# Fitting a minibinder to an antidote protein

The surface this binder covers has two parts: a largely nonpolar face formed by helices, and an exposed strand whose backbone can pair with another strand. It belongs to a probable addiction module antidote protein from Pseudomonadota. The binder, 73 residues long, meets it with three strands, a helix and their loops.

Target sequence: MGTDLFSAEDPEDRAAGLLALRTVAEAYGGMAAVAADAGISRESLYRALSPKGNPTLKTLLAVLKTVGMRLSVEPDRRVA

Starting binder: SDDWTLEWRVGEDKDGKPVVVVDAIRVDGNTVTRLRLIIEFRPEGGKPVSPKMQAAFDEFRANFRAVLERKRQ

Predicted structure:
């Protein structure tokens, strides 16, 4: 198989990405402050950004917008 | 709906700088929609950041660069 249509996620990369977001959230003013400004519950945010978290897309985007991190979007569309 | 599946990767942008790539995937009948989110460890353009935020970006970028160097070997 030479085509990489659906790359399997690397679980260590998820944990690293979530750690980066938690580090930025703490620098922003703390997880509670991010939750308040993003309009999501603190419990949901703590769980979503935990080392084994699996945030929804909505939660991820709200956090990124709140802390002001740069985001680029590249659409990719296929028929299943 | 928020039925997007997120797949995370540590990667590089086209300039070789470390980024987090999150592929958001949703299936709607016969259509598969994929959005590739590229998260850079720098502020949204034109926005000021606190010294603590800048330090967090710098620290993670340095750590992430080390991770990427290991993956290249």
């Amino acid at each position: 198989m030479g085509t990489d249509l659906f790359s399997a996620e690397d679980p260590e990369d998820r944990a690293a990405g979530l750690l980066a977001l938690r580090t930025v959230a703490e620098a922003y003013g703390g997880m509670a402050a991010v939750a308040a400004d993003a309009g999501i519950s603190r419990e949901s945010l703590y769980r979503a950004l935990s080392p084994k978290g699996n945030p929804t897309l909505k939660t991820l985007l709200a956090v990124l917008k709140t802390v002001g991190m740069r985001l680029s979007v590249e659409p990719d569309r296929r028929v299943a | 709906s928020d039925d997007w599946t997120l797949e995370w990767r540590v990667g590089e942008d086209k300039d070789g700088k470390p980024v987090v790539v999150v592929d958001a995937i949703r299936v709607d009948g016969n259509t598969v929609t994929r959005l590739r989110l590229i998260i850079e460890f720098r502020p949204e353009g034109g926005k000021p950041v606190s010294p603590k935020m800048q330090a967090a970006f710098d620290e993670f970028r340095a750590n992430f660069r080390a991770v990427l160097e290991r993956k290249r070997q």

Each round makes an edit to the parent, the best design so far. All structures and effects on binding described here come from computation, and none has been measured.

## Round 1

Problem: What happens with L to H at position 6, in the binder's first strand?

Solution: The variant ranks worse. L6 rests against target L57, whereas H6 touches target T56 and hydrogen-bonds to N54. The new polar contact probably does not repay the loss of leucine packing against leucine. L6 stays.

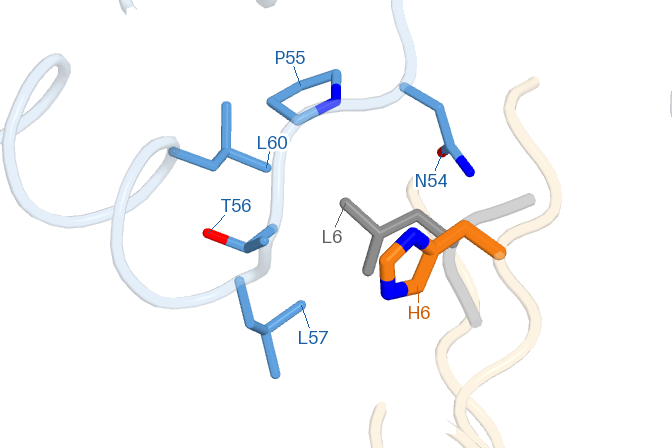
L to H at position 6, with the old side chain gray, the new one orange, and target N54, P55, T56, L57 and L60 blue. Only one of the repeated predictions is pictured each time, with dashes for its possible hydrogen bonds; the description keeps to bonds found in a majority of the models.

## Round 2

Problem: How does E to H at position 40, just past the binder's third strand, fare?

Solution: Predicted affinity rises. Both residues lie against target R70 and share a backbone hydrogen bond with it. Histidine gives up the glutamate's salt bridge to R70 but gains a hydrogen bond to target S72, apparently a favorable exchange. Elsewhere, binder F60 gains contact with target L19 and T23, though it also does so in round 1. H40 is carried forward.

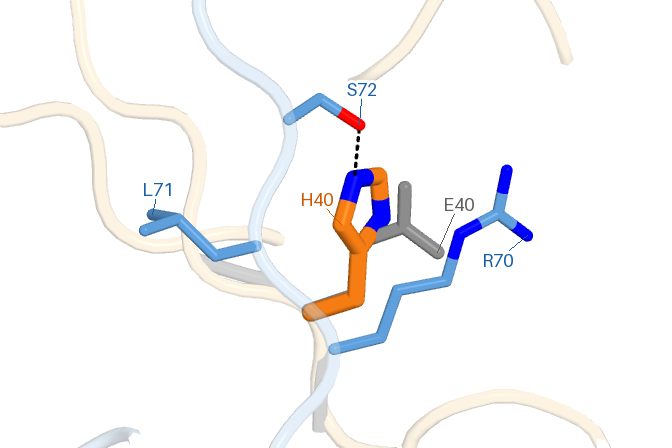
E to H at position 40, beside target R70, L71 and S72.

## Round 3

Problem: What follows from F to L at position 64, in the binder's helix?

Solution: This design is predicted to bind more weakly. F64 sits against target A16, while leucine finds no lasting contact. An alanine projects very little from its helix, so in this parent the longer reach of the ring may help. F64 stays.

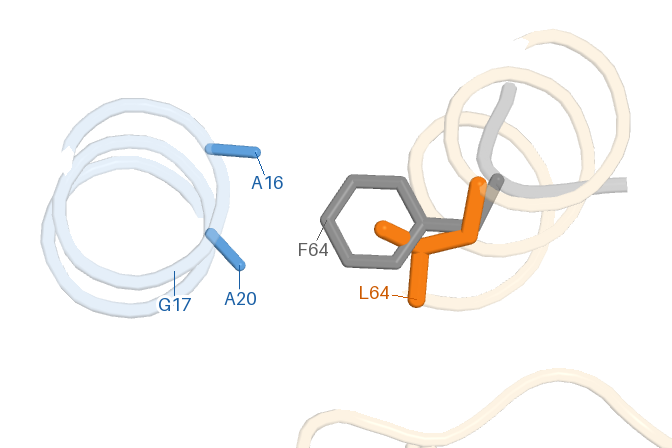
F to L at position 64, with target A16, G17 and A20.

## Round 4

Problem: Where does H to I at position 40 place the design?

Solution: It ranks far worse. Isoleucine preserves the packing and backbone bond with target R70 but has no polar group to offer target S72. Nearby, binder R42 loses its own backbone bond to R70, suggesting that the branched side chain also disturbs the pairing of the chains. The parent keeps H40.

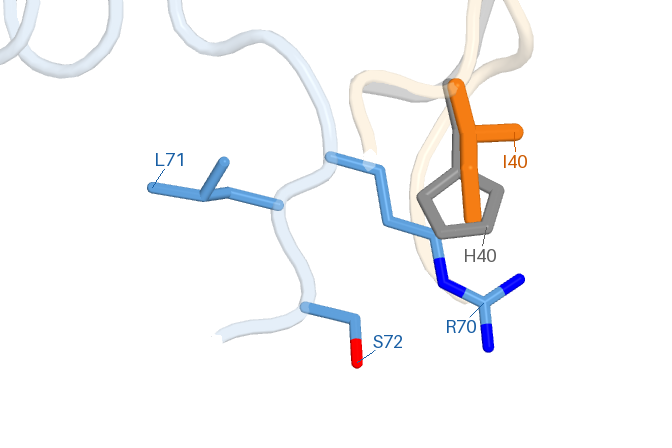
H to I at position 40, near target R70, L71 and S72.

## Round 5

Problem: What should we expect from W to T at position 8, in the first strand?

Solution: Predicted affinity falls sharply. The broad indole of W8 touches target R14, G17, L18, L21, P55 and L60, and threonine retains only R14. A small polar side chain presumably leaves this mostly hydrophobic pocket unfilled. W8 is retained.

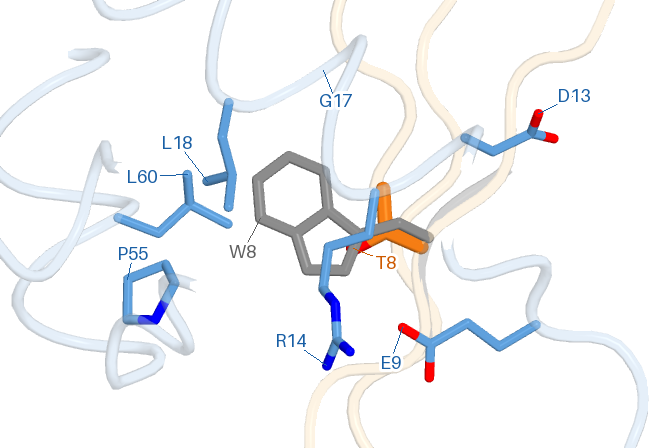
W to T at position 8, with target residues including R14, G17, L18, P55 and L60.

## Round 6

Problem: How does the design respond to R to W at position 36, in the third strand?

Solution: The edit is expected to reduce affinity. Either residue leans on target E74 and pairs with its backbone, so the contacts do not explain the drop. Losing a positive charge near that glutamate is one possible cause. R36 stays.

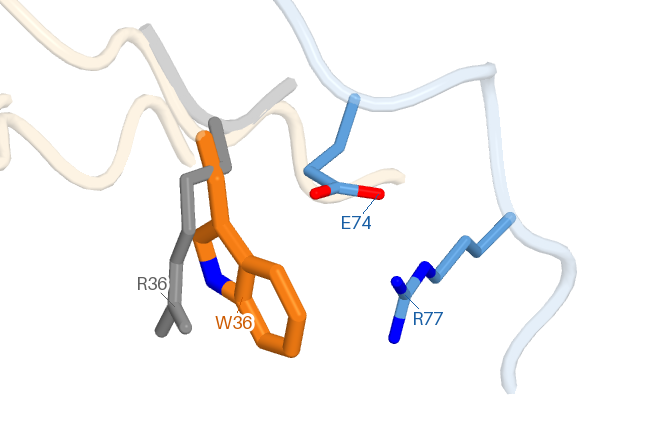
R to W at position 36, beside target E74 and R77.

## Round 7

Problem: Back in the first strand, what does L to P at position 6 do?

Solution: The variant is predicted to bind much more weakly. Proline touches target N54 instead of L57, and binder A24 loses L57 too. New contacts, from binder L37 to target L57 and a salt bridge from binder R34 to target D76, do not make up the difference. As with histidine, the leucine's packing is gone, and proline may also distort the strand. L6 remains.

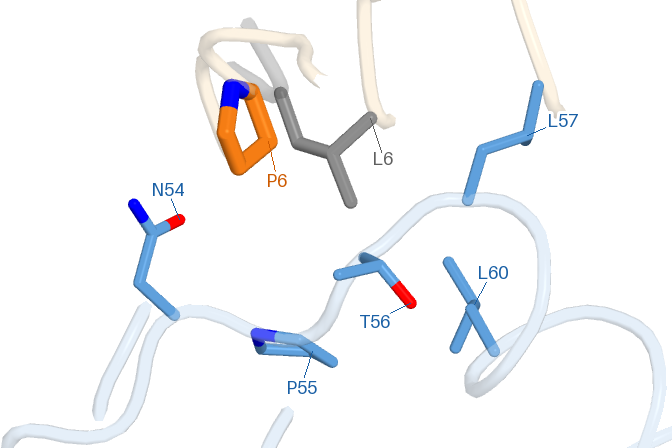
L to P at position 6, with target N54, P55, T56, L57 and L60.

## Round 8

Problem: What comes of I to Y at position 38, in the third strand?

Solution: The design ranks better. Like isoleucine, tyrosine pairs with the backbone of target S72 and lies against E74, but it also hydrogen-bonds to E74. A hydroxyl suits a carboxylate, which plausibly explains the gain even as binder R34 loses its backbone bond to target D76. Y38 joins H40 in the parent.

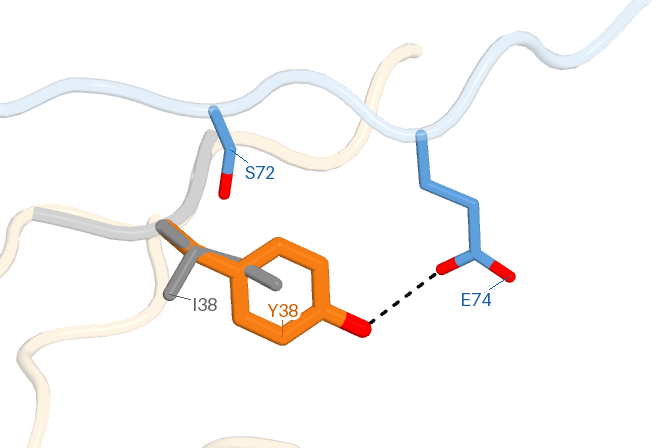
I to Y at position 38, alongside target S72 and E74.

## Round 9

Problem: What is the effect of F to A at position 60, in the helix?

Solution: Tighter binding is predicted. F60 covers target L19, A20 and T23, while alanine only grazes A20. However, binder F41 now reaches target L21 and V24, and binder M53 reaches target V67. Removing the ring may let these other side chains settle closer. A60 is carried forward.

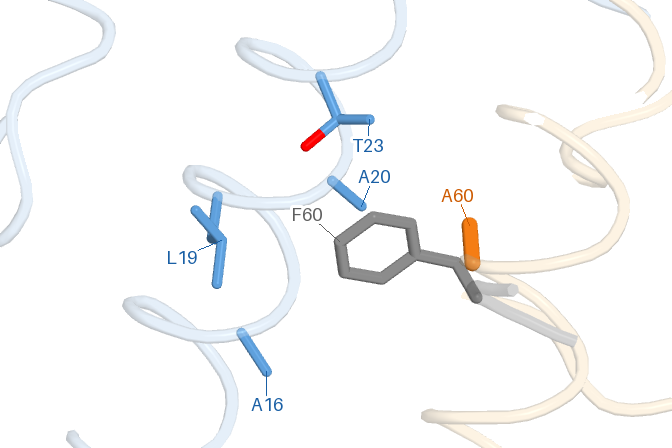
F to A at position 60, with target A16, L19, A20 and T23.

## Round 10

Problem: How does K to I at position 52, early in the helix, compare with the parent?

Solution: It ranks about the same. Both side chains touch target A27, suggesting that lysine's hydrocarbon stem serves as well as isoleucine here. Binder M53 loses contact with target V67 at no clear cost. K52 stays.

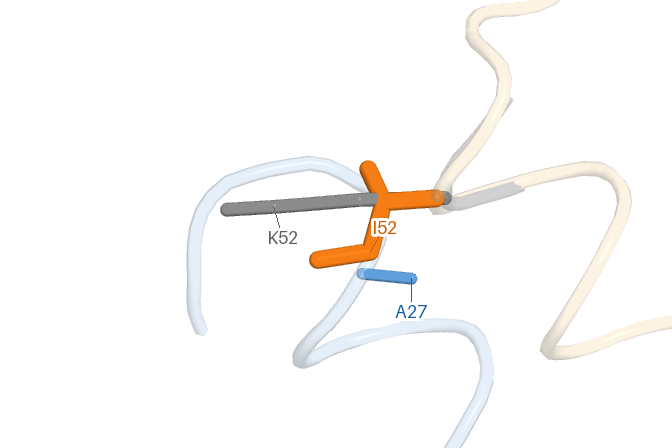
K to I at position 52, next to target A27.

## Round 11

Problem: What about R to K at position 9, in the first strand?

Solution: Predicted affinity hardly moves. Arginine only brushes target S7 and D13, and lysine only D13. The edit preserves the charge and seems to have little contact to disturb. The parent is unchanged.

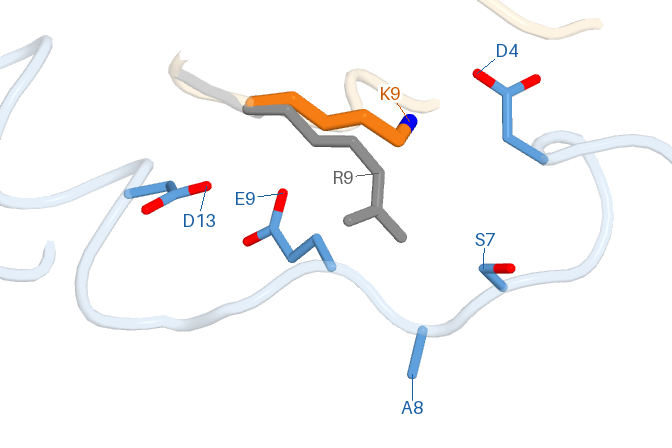
R to K at position 9, with target D4, S7, A8, E9 and D13.

## Round 12

Problem: And if the charge is reversed, with R to E at position 9?

Solution: The ranking is again about level. Glutamate makes only glancing contact with target D13, and binder F64 slips off target G17. Although the neighboring target surface is acidic, this side chain appears too loosely engaged for its charge to matter. R9 stays.

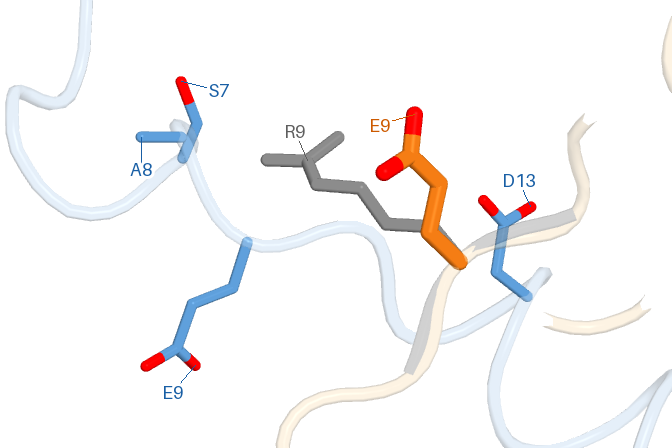
R to E at position 9, with target S7, A8, E9 and D13.

## Round 13

Problem: What results from P to Y at position 43, in the loop before the helix?

Solution: Predicted affinity falls. Tyrosine presses on target G68, where proline only skims G68 and R70. Contacts appear elsewhere, including binder V20 with target G17, but binder F41 loses target L21 and V24, and binder L37 trades target L71 for V73. Proline's rigidity may help keep F41 seated. P43 is kept.

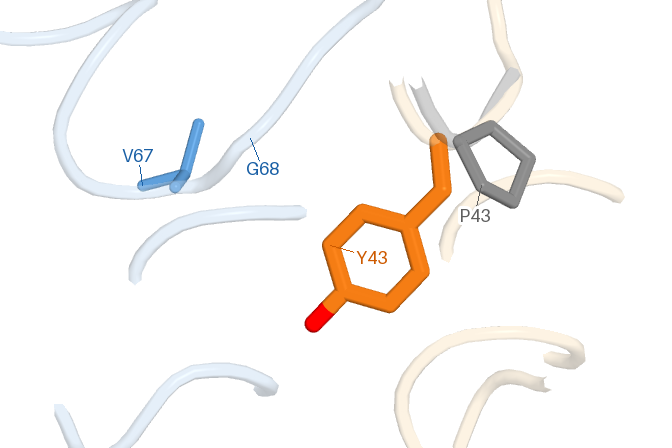
P to Y at position 43, near target V67 and G68.

## Round 14

Problem: Where does H to Y at position 40 rank?

Solution: It roughly ties with the parent. Tyrosine keeps the backbone bond to target R70, the packing against R70 and L71, and the hydrogen bond to S72, against which it also rests. Taken with glutamate and isoleucine, this suggests a preference for a ring that can hydrogen-bond to S72. H40 stays.

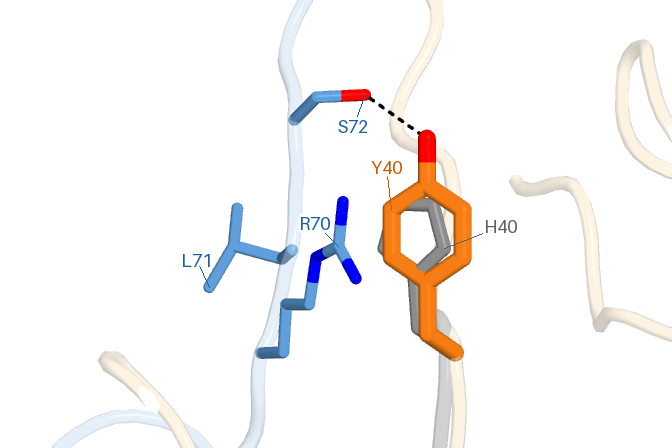
H to Y at position 40, beside target R70, L71 and S72.

## Round 15

Problem: What does I to Y at position 25, in the second strand, bring?

Solution: Expected affinity is essentially unchanged. Neither side chain holds a contact with the target, which probably explains the tolerance. The backbone of binder P43 gains a hydrogen bond to target R70 without evident benefit. I25 remains.

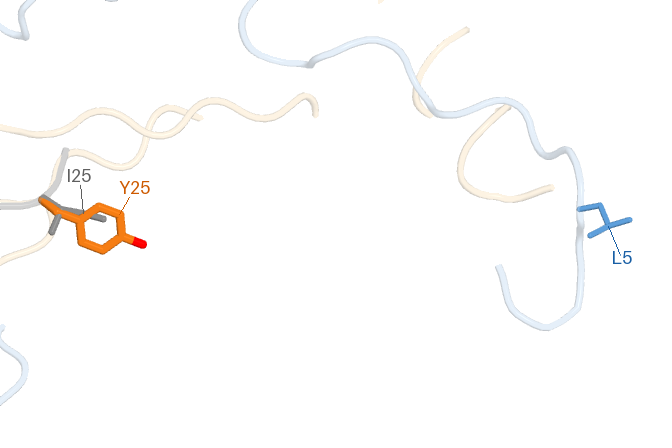
I to Y at position 25, with target L5.

## Round 16

Problem: With Y38 and A60 now in the parent, how does F to L at position 64 fare?

Solution: This time it ranks about the same. F64 spans target A16, G17 and A20, and leucine holds on to A16, unlike in round 3. Binder V20 and A60 pick up target G17 and A20 respectively, perhaps compensating, although binder M53 and A56 lose target V24. The cost of an edit can thus depend on the parent. F64 stays.

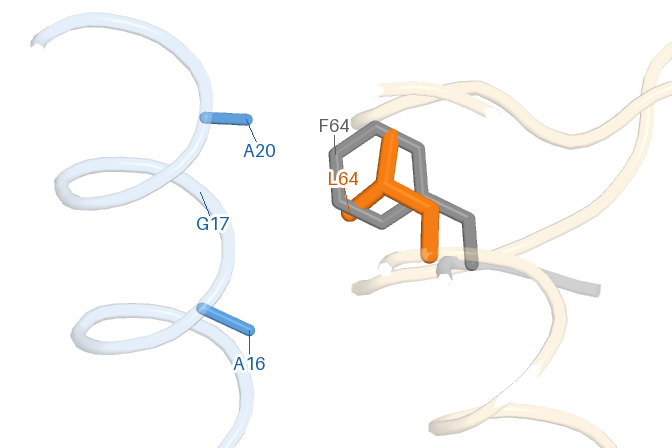
F to L at position 64, facing target A16, G17 and A20.

## Round 17

Problem: What happens with W to N at position 8?

Solution: The edit is expected to reduce affinity greatly. The backbone hydrogen bond to target E9 and the contact with R14 survive, but packing against target G17, L18, L21, P55 and L60 disappears. As with threonine, the likely cause is the missing nonpolar bulk. W8 is kept.

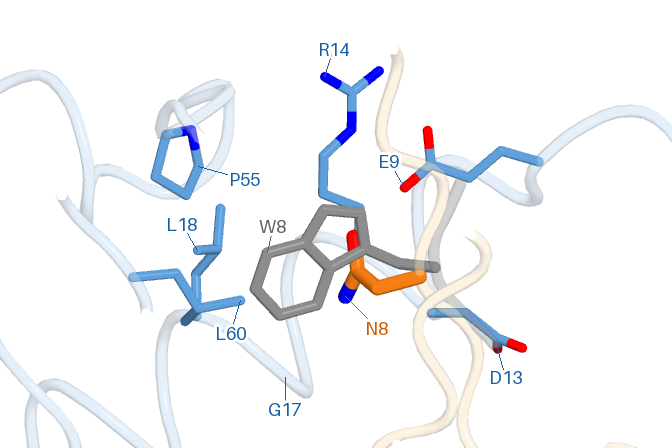
W to N at position 8, with target residues including E9, R14, L18, P55 and L60.

## Round 18

Problem: How does D to H at position 2, in the binder's opening loop, affect the prediction?

Solution: The two designs rank about equally. D2 touches target T56 and hydrogen-bonds to the backbone of L57 and K58, while histidine makes no persistent contact. The contacts do not explain the tie, though bonds from a mobile chain end may be worth little. D2 stays.

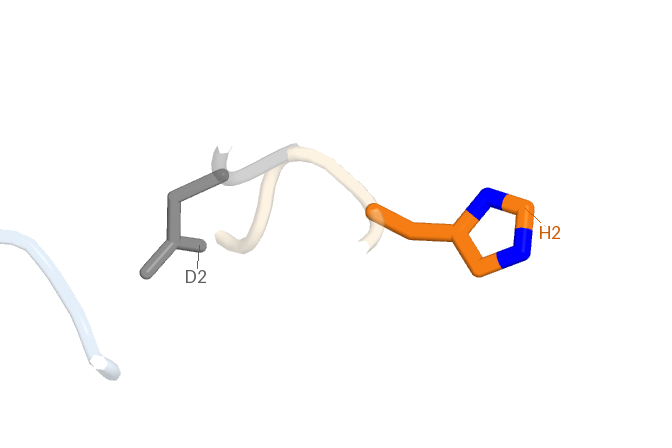
D to H at position 2, with the old binder laid onto the new pose and no target residue near enough to draw.

## What the target wants from a binder

The best design is the parent from round 9, carrying E to H at position 40, I to Y at position 38 and F to A at position 60. It ranks far better than the start, and its interface is predicted with confidence.

Final binder: SDDWTLEWRVGEDKDGKPVVVVDAIRVDGNTVTRLRLYIHFRPEGGKPVSPKMQAAFDEARANFRAVLERKRQ

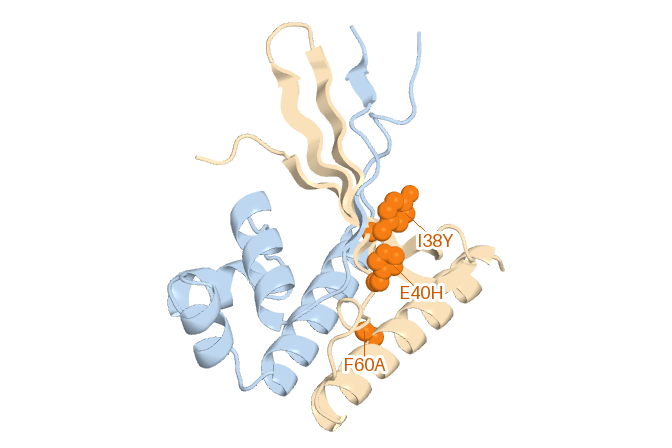
The final complex, with the target pale blue, the binder pale orange and the side chains that differ from the start as orange spheres.

On the target's helical face, the predictions favor well-fitted nonpolar side chains: a large aromatic at binder position 8 and leucine at position 6 against target L57. Binder I39, F41, M53, F57 and F64 extend this packing, while position 60 does better with alanine than with phenylalanine.

Along the target's strand and its flanking loops, they favor backbone pairing through binder positions 36, 38, 40, 42 and 44, supported by rings that hydrogen-bond: tyrosine at 38 for target E74, and histidine or tyrosine at 40 for target S72.

Binder positions 2, 9, 25 and 52 tolerate the edits tried. The predictions argue against small polar residues at 8, histidine or proline at 6, isoleucine at 40, tryptophan in place of R36 and tyrosine in place of P43.